The target is an HTH-like domain-containing protein from Bacteroidota.

Target sequence: MYNNAPPKKLVVMIHLFGIQYSEEVRKAGLKEVVAAAGLSHHLQAELNKGVNLGEYVIVRDPWKSRS

Starting antibody Fv, numbered sequentially along each chain: VH: QVQLPESGPRLVKPSETLSLTCSVSGESSPSDAYVWTWIRQHPGKGLEWIGNIFPNGDTNYSPSLKTRLTISIDTSKNQFYLRLNSATAADTAVYYCARATPLEDDDDDDQYHVVVWGQGTTVTVSS VL: DIVMTQSPLSLPVTPGEPASISCRSSQSVQDGFGFNALDWYLQKPGQSPQLLIYLASNRVSGVPDRFSGSGSGTYFTLKISRVEAEDVGVYYCMQPLKAPDTFGQGTKVEIK

Co-folded model of the target and the binder:
């Protein structure tokens, strides 16, 4: 978990989260998933961009993408 | 450049509905990433968040106002609305429309958390 | 609701001197990714609020580098290294993590 990380990491992290969890967002909704993840409700729109990207891309295995 | 003029009646009688419109003008058109927000400021006091709306129609409302409050959007007109039923003198305030966005352009990292505010409109609730 | 408490509420300063404003939240404003959802606004006399600092420490483009933010969790500080006349107004901290968004009471900075 990053403390005081650069703000563009937040955007990357929310987009990757949306790609990876796009099915869960479609089932439960943006508002519910943002809240469950402990994320600001303002990030709902950025999460949706990740969800839309999930139609075209997949995230690398999270256990291998630690760098 | 982008402006968010607020409009609506400046005087509202008690028990009537306070209705405001926020119009978007300037170079931009609404993005699916924008969060549209209403904030108010009572005379001589600080800022109070009222609620927001997302392009998909989802809303969050201040708990103290939610039973009287409706926020809505007409994307075809680039307009955002505030409706507050059963107005009282306690609703007298300057009302602001604001647009909050975490990112405008993936190629430009400098635009994170951009917030644009309207100039504010004063609404007085009085007999 | 997350209650935001600012100190001081009134801050008279001499131009060229530093200023410091603190903000405490009733619960952590750290999000699930570890970012601190804490913004600082300035409302100059007769104007709408403007965002100065977001995510605790990041200056909005165009904000002078004499403004800096720091802190984490429940305690945050805005510092102005050398106050200028154009810096007068009311400063607010605000948390956008959990609805309802909540502001501190405001700190009025004025030239003495």
């Amino acid at each position: 978990m990053y403390n005081n990380a650069p703000p563009k990491k937040l955007v990357v992290m929310i987009h990757l989260f949306g790609i990876q969890y796009s099915e869960e967002v479609r089932k439960a909704g943006l508002k519910e998933v943002v809240a469950a993840a402990g994320l600001s409700h303002h990030l709902q729109a950025e999460l949706n961009k990740g969800v839309n990207l999930g139609e075209y891309v997949i995230v690398r295995d999270p256990w291998k993408s630690r760098s | 450049q982008v402006q968010l003029p607020e409009s609506g009646p400046r005087l509202v009688k008690p028990s009537e509905t306070l209705s405001l419109t926020c119009s978007v003008s300037g170079e931009s058109s609404p993005s699916d990433a924008y969060v549209w927000t209403w904030i108010r400021q009572h005379p001589g006091k600080g800022l109070e968040w009222i609620g927001n709306i997302f392009p998909n129609g989802d809303t969050n409302y201040s708990p103290s106002l939610k039973t009287r409050l409706t926020i809505s959007i007409d994307t075809s007109k680039n307009q955002f609305y505030l409706r507050l039923n059963s107005a009282t003198a306690a609703d007298t305030a300057v009302y602001y429309c604001a647009r909050a966005t975490p990112l405008e352009d993936d190629d430009d990292d400098d635009q994170y958390h951009v917030v644009v505010w309207g100039q504010g409109t004063t609404v007085t609730v009085s007999s | 609701d997350i209650v935001m408490t600012q100190s001081p509420l009134s801050l008279p300063v001499t131009p060229g001197e530093p200023a410091s404003i603190s903000c405490r939240s009733s619960q952590s404003v750290q999000d699930g990714f570890g970012f601190n959802a804490l913004d600082w606004y300035l409302q100059k006399p007769g104007q709408s609020p403007q965002l100065l600092i977001y995510l605790a420490s990041n200056r909005v483009s165009g904000v002078p580098d004499r403004f800096s933010g720091s802190g984490s969790g429940t305690y945050f500080t805005l510092k102005i290294s050398r106050v200028e006349a154009e810096d007068v107004g009311v400063y607010y901290c605000m948390q956008p993590l959990k609805a309802p968004d909540t502001f501190g009471q405001g700190t009025k900075v004025e030239i003495k």

All structures and effects on binding described here are computed predictions, not measurements.

## Trial 1: heavy 33

Problem: What does heavy Ala33→Ser, in CDR-H1, do to the starting design?

Solution: It is predicted to improve binding. Alanine only grazes target Ala45, Glu46 and Lys49, whereas serine hydrogen-bonds to Lys49. That small added hydroxyl probably accounts for the gain, even though light Tyr54, Leu55 and Asn58 lose contact with target Pro7. This variant becomes the parent sequence, the running best on which further mutations are made.

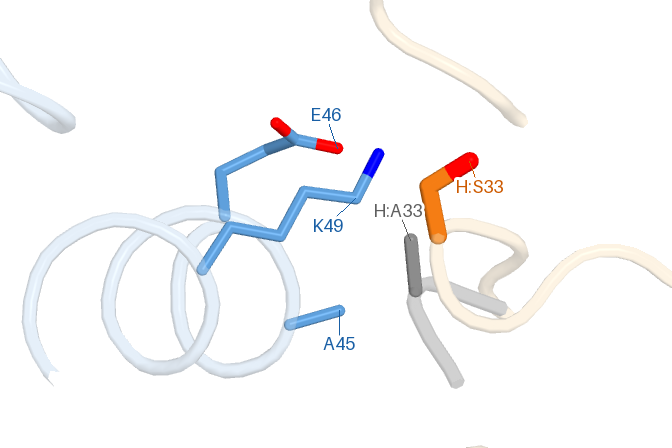
Heavy Ala33→Ser, with the old side chain gray, the new one orange, and target Ala45, Glu46 and Lys49 blue. Dashes in these pictures mark polar contacts in a single prediction; the text follows the consensus of the predictions, so the two can differ.

## Trial 2: light 32

Problem: How does light Gly32→Ala, in CDR-L1, compare with the parent sequence?

Solution: It ranks worse and is dropped. The backbone hydrogen bond to target Gly38 survives, but the neighbouring light Asp31 and Phe33 lose target Leu39 and Phe17, respectively. Light Tyr54 and Leu55 regain target Pro7 without making up the difference. The loop may need glycine's conformational freedom to seat its neighbours.

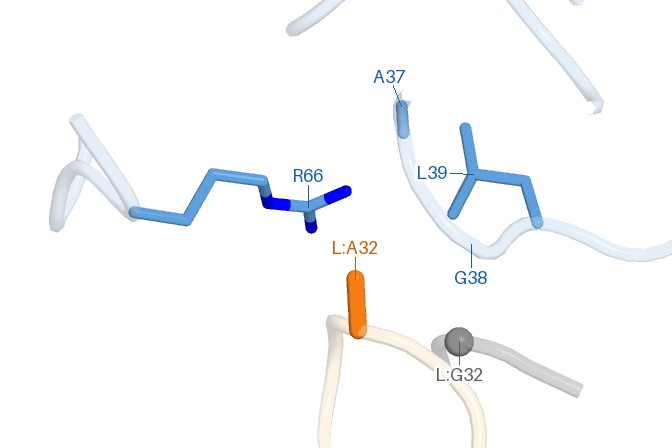
Light Gly32→Ala beside target Ala37, Gly38, Leu39 and Arg66.

## Trial 3: light 98

Problem: What follows from light Lys98→Asn, in CDR-L3?

Solution: Predicted binding is reduced, so lysine stays. The mutation removes a positive charge, but both side chains merely brush target His41, and the contacts do not explain the loss.

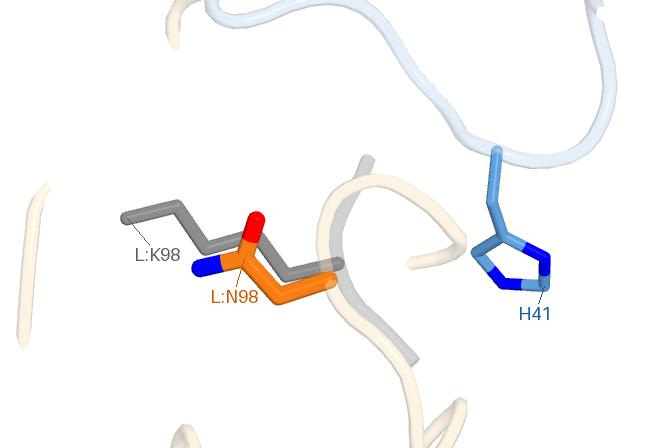
Light Lys98→Asn near target His41.

## Trial 4: heavy 103, light 96 and 97

Problem: How does heavy Leu103→Tyr + light Pro96→Ser + light Leu97→Thr, spanning both CDR3 loops, fare?

Solution: It ranks far worse and is discarded. In the parent sequence, heavy Leu103 grazes target Val11, the light Pro96 backbone hydrogen-bonds to target Ser40, and light Leu97 rests against target Leu39 and Ser40. The variant cannot be placed reliably on the target. Losing proline's rigidity and leucine's nonpolar surface could unsettle CDR-L3, but no single mutation can be blamed.

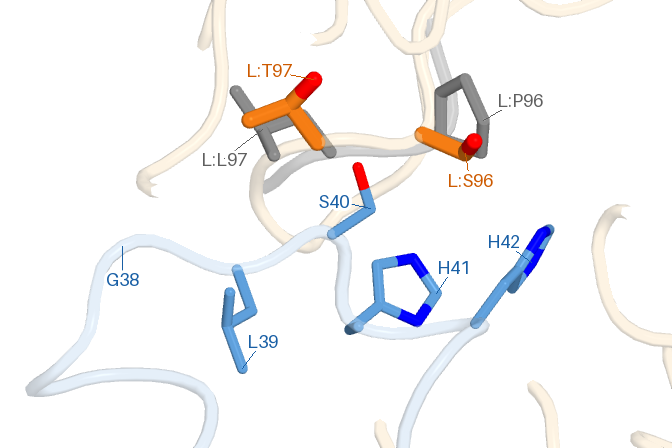
Light Pro96→Ser + light Leu97→Thr alongside target Gly38 through His42.

## Trial 5: heavy 33

Problem: What happens with heavy Ser33→Pro, in CDR-H1?

Solution: The mutation is predicted to impair binding. Proline lies against target Ala45 and Lys49 but cannot keep serine's hydrogen bond to Lys49. With alanine also ranking below serine, this site seems to reward a polar partner for the lysine more than nonpolar contact. Serine is retained.

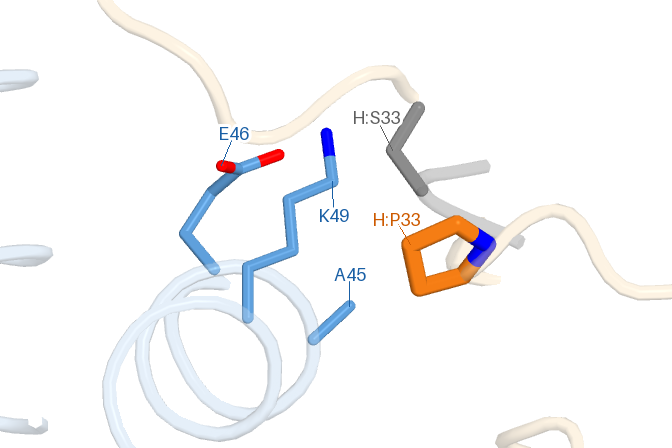
Heavy Ser33→Pro facing target Ala45, Glu46 and Lys49.

## Trial 6: heavy 109 and 110, light 37

Problem: What is the effect of heavy Asp109→Asn + heavy Asp110→Gly in CDR-H3, combined with light Ala37→Leu in CDR-L1?

Solution: Predicted binding is improved, and all three mutations enter the parent sequence. None of the old residues holds a steady contact. Now light Leu37 reaches target Ser40, heavy Asn109 skims target Lys8, Leu10 and Val11, and heavy Gly110 skims target Lys8, Val11 and Leu43.

The pose also shifts. Heavy Phe54 gains target Ala45, heavy Asn60 takes over from heavy Asp58 in hydrogen-bonding to target Gln44, and light Phe33 loses target Ile14 and Phe17. Leucine's longer reach may help, as may a less acidic loop beside nonpolar target residues, but this trial cannot divide the credit.

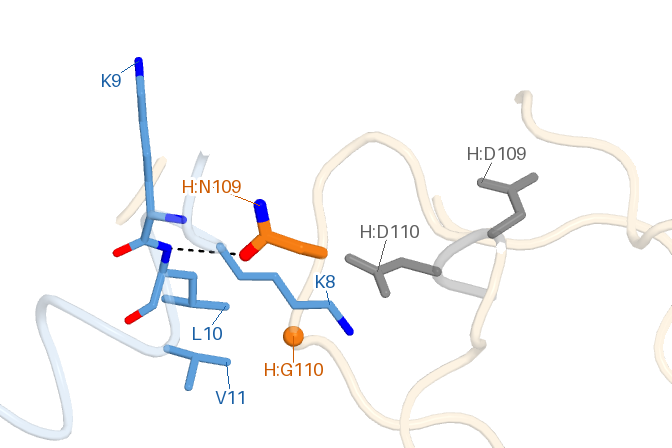
Heavy Asp109→Asn + heavy Asp110→Gly near target Lys8 through Val11, with the earlier binder superimposed on the new pose.

## Trial 7: light 37

Problem: Where does light Leu37→Lys, in CDR-L1, leave the design?

Solution: It ranks far worse, and leucine is kept. Lysine still meets target Ser40, but three hydrogen bonds disappear: heavy Ser33 to target Lys49, heavy Asn52 to target His41, and heavy Asn60 to target Gln44. New contacts from heavy Tyr112 to target Ala45 and light Leu97 to target Ser40 do not compensate. A charge here may be hard to bury, disturbing the fit well beyond its own site.

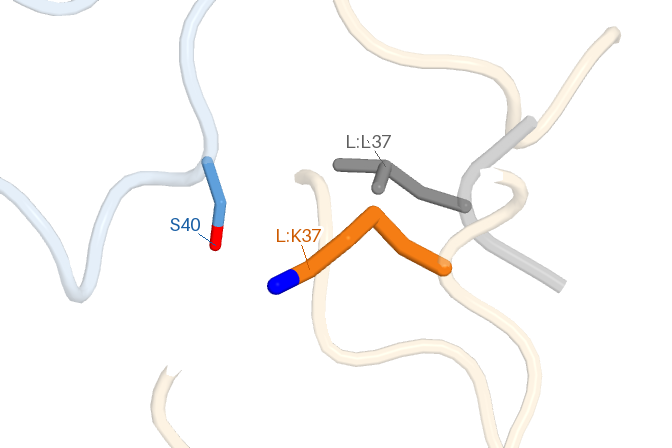
Light Leu37→Lys next to target Ser40.

## Trial 8: heavy 33 and 112, light 31

Problem: What comes of heavy Ser33→Gly + heavy Tyr112→Gln + light Asp31→Asn, in CDR-H1, CDR-H3 and CDR-L1?

Solution: Predicted binding is sharply reduced, and the set is rejected. In the parent sequence, heavy Ser33 hydrogen-bonds to target Lys49, and light Asp31 touches target Leu39. Heavy Tyr112 lies across target His42, Leu43 and Glu46 and hydrogen-bonds to that glutamate. The variant has no dependable pose. With a hydroxyl, an aromatic side chain and a charge removed together, the cause remains open.

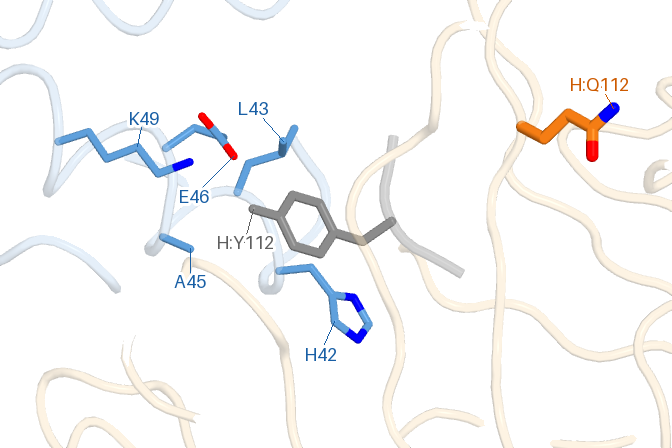
Heavy Tyr112→Gln near target His42, Leu43 and Glu46, with the variant superimposed on the parent sequence's pose.

## Trial 9: heavy 111

Problem: How does the design respond to heavy Gln111→Gly, in CDR-H3?

Solution: The mutation is predicted to impair binding severely and is not kept. Glutamine leans on target Leu10, while glycine makes no lasting contact, although light Phe35 picks up that leucine. Besides losing a side chain, the loop now has consecutive glycines at 110 and 111, which may leave it too flexible.

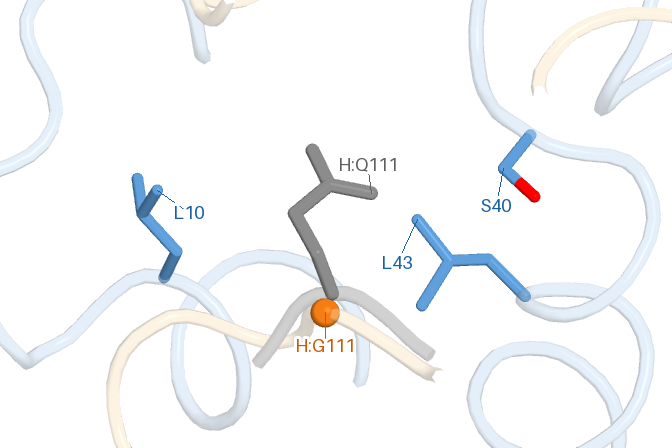
Heavy Gln111→Gly with target Leu10, Ser40 and Leu43.

## Trial 10: light 31

Problem: What does light Asp31→Lys, in CDR-L1, do?

Solution: It ranks far worse, so aspartate remains. Aspartate sits against target Leu39, while the lysine variant yields no trustworthy pose. The longer, oppositely charged side chain may fit poorly here, or aspartate may help shape the loop. The Leu39 contact alone does not explain so large a drop.

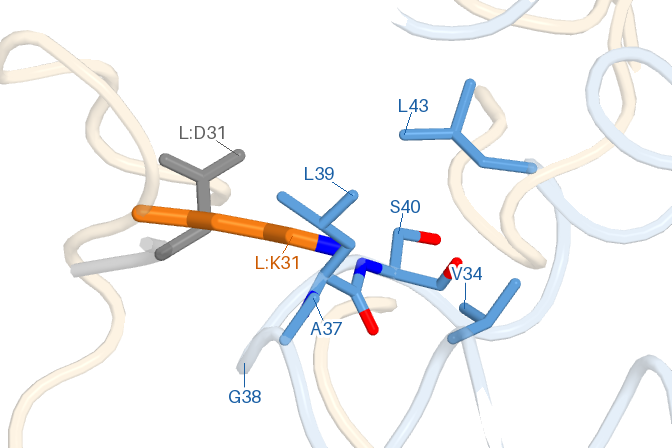
Light Asp31→Lys near target Gly38, Leu39 and Ser40, with the variant superimposed on the parent sequence's pose.

## Trial 11: heavy 52 and 112, light 31

Problem: How does heavy Asn52→Lys + heavy Tyr112→Arg + light Asp31→Tyr, in CDR-H2, CDR-H3 and CDR-L1, rank?

Solution: Far worse, and the parent sequence stands. The replaced residues supply a hydrogen bond to target His41 (heavy Asn52), contacts with target His42, Leu43 and Glu46 (heavy Tyr112), and contact with target Leu39 (light Asp31). No convincing complex emerges. Arginine could in principle pair with Glu46, but its effect cannot be separated from the added bulk and altered charge at the other sites.

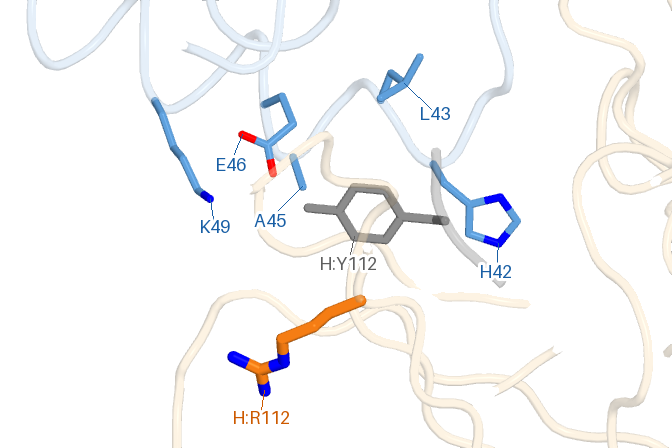
Heavy Tyr112→Arg near target His42, Leu43 and Glu46, with the variant superimposed on the parent sequence's pose.

## Trial 12: heavy 112

Problem: What results from heavy Tyr112→Phe, in CDR-H3?

Solution: Predicted binding is greatly reduced, and tyrosine is retained. Phenylalanine still covers target His42, Leu43 and Glu46, but loses the hydrogen bond to Glu46. Heavy Asn60 also loses its bond to target Gln44, and light Asp31 leaves target Leu39. A new salt bridge from heavy Asp32 to target Lys49 and a backbone hydrogen bond from light Pro96 to target His42 fall short. The ring probably needs its hydroxyl to sit favorably against the glutamate.

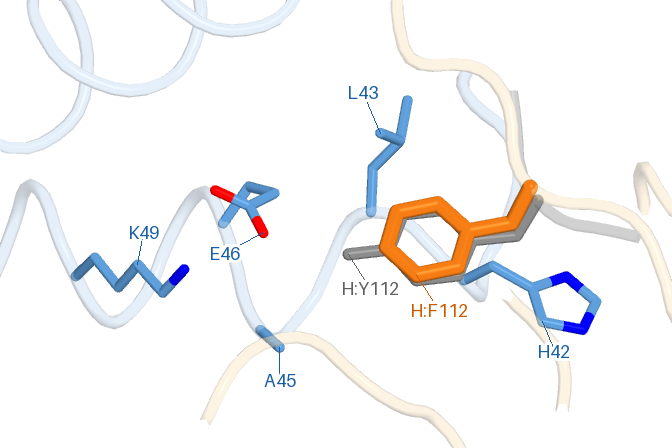
Heavy Tyr112→Phe beside target His42, Leu43 and Glu46.

## Trial 13: heavy 112

Problem: And what about heavy Tyr112→Asn?

Solution: It ranks worse and is set aside. The short side chain keeps none of tyrosine's contacts, and the pose shifts. Heavy Pro102 moves onto target Leu43 and Glu46, and heavy Phe54 trades target Ala45 for His41. Heavy Asn60 loses target Gln44, and heavy Gln111 loses target Leu10. This repacking may explain why asparagine costs less than phenylalanine, which leaves a nonpolar ring against the charged Glu46.

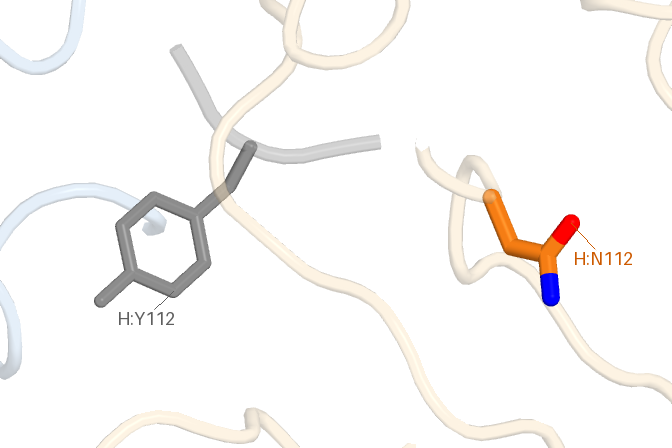
Heavy Tyr112→Asn, with the earlier binder superimposed on the new pose and no target residue near enough to be drawn.

## Trial 14: heavy 54 and 56, light 96

Problem: What is the outcome of heavy Phe54→Leu + heavy Asn56→Leu in CDR-H2, combined with light Pro96→Ala in CDR-L3?

Solution: The combination is predicted to impair binding strongly and is dropped. Heavy Phe54 spans target His42, Gln44 and Ala45, whereas leucine reaches only Gln44. Heavy position 56 stays peripheral, grazing target Leu30 and Asn48 before, and target Asn48 and Asn52 after. Light Ala96 keeps the backbone bond to target Ser40.

Elsewhere, light Phe35 gains target Leu10, but heavy Asn60 loses its hydrogen bonds to target Lys31 and His41, and light Leu97 loses its backbone bond to His41. The missing ring or a looser CDR-L3 could be responsible, but neither is tested alone.

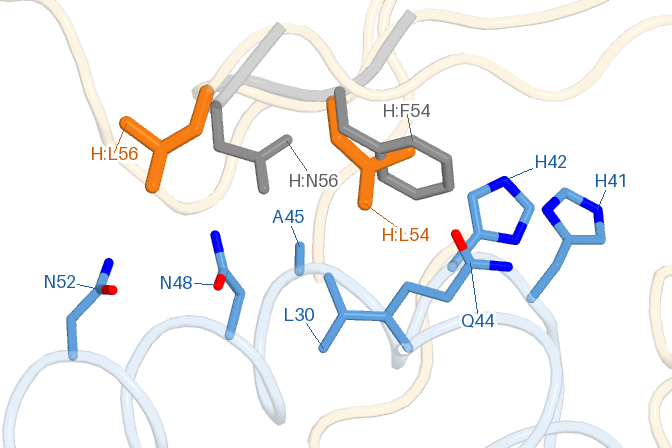
Heavy Phe54→Leu + heavy Asn56→Leu near target His42, Gln44, Ala45 and Asn48.

## Trial 15: heavy 109

Problem: What does heavy Asn109→Asp, restoring the starting residue in CDR-H3, do?

Solution: Predicted binding is essentially unchanged, and the parent sequence keeps asparagine. Both residues lightly touch target Lys8 and Leu10, with asparagine also brushing Val11. The charge at this marginal position seems to matter little, so the gain in trial 6 probably comes from heavy Gly110, light Leu37 or both.

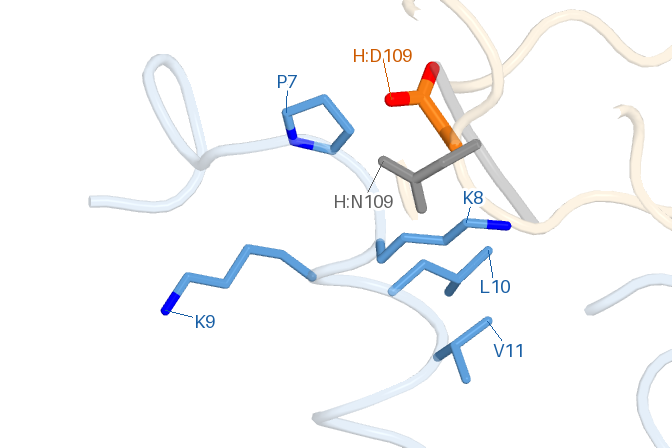
Heavy Asn109→Asp beside target Pro7 through Val11.

## What the target wants

The best design carries heavy Ala33→Ser + heavy Asp109→Asn + heavy Asp110→Gly + light Ala37→Leu. It ranks far better than the start, with a moderately confident predicted interface.

Final sequence: VH: QVQLPESGPRLVKPSETLSLTCSVSGESSPSDSYVWTWIRQHPGKGLEWIGNIFPNGDTNYSPSLKTRLTISIDTSKNQFYLRLNSATAADTAVYYCARATPLEDDDDNGQYHVVVWGQGTTVTVSS VL: DIVMTQSPLSLPVTPGEPASISCRSSQSVQDGFGFNLLDWYLQKPGQSPQLLIYLASNRVSGVPDRFSGSGSGTYFTLKISRVEAEDVGVYYCMQPLKAPDTFGQGTKVEIK

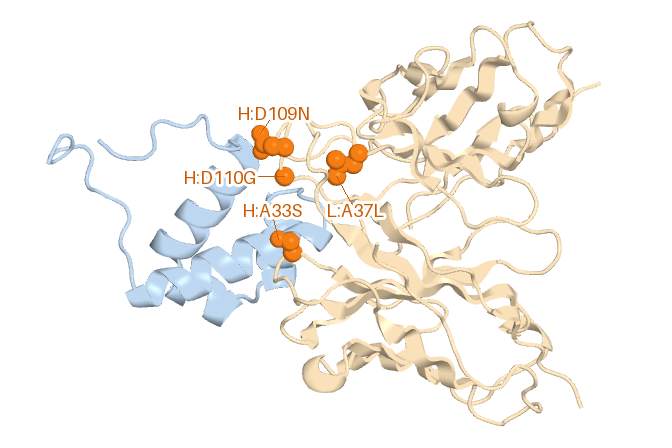
The final complex, with the target pale blue, the binder pale orange, and side chains that differ from the start as orange spheres.

The predictions favor a binder that grips the target from Gly38 to Lys49 with well-placed hydrogen bonds and aromatic contacts. Heavy 33 wants a small hydroxyl for target Lys49, and heavy 112 wants tyrosine, with its ring over target His42 and Leu43 and a hydrogen bond to Glu46. Heavy Phe54 covers target His42, Gln44 and Ala45, while heavy Asn52, heavy Asn60 and light Asp101 all hydrogen-bond to target His41, though none of these four is varied alone.

Along the target's Gly38–Ser40 loop, the predictions favor aspartate at light 31, glycine at light 32 and a nonpolar leucine at light 37, with light Pro96 and Leu97 supplying backbone hydrogen bonds to target Ser40 and His41. Heavy Gln111 is best kept against target Leu10, and light 98 prefers lysine to asparagine for reasons that remain unclear. Heavy 109 accepts either asparagine or aspartate.

The changes to avoid are lysine at light 31 or 37, added bulk at light 32, glycine at heavy 111, and loss of the hydroxyl at heavy 33 or 112.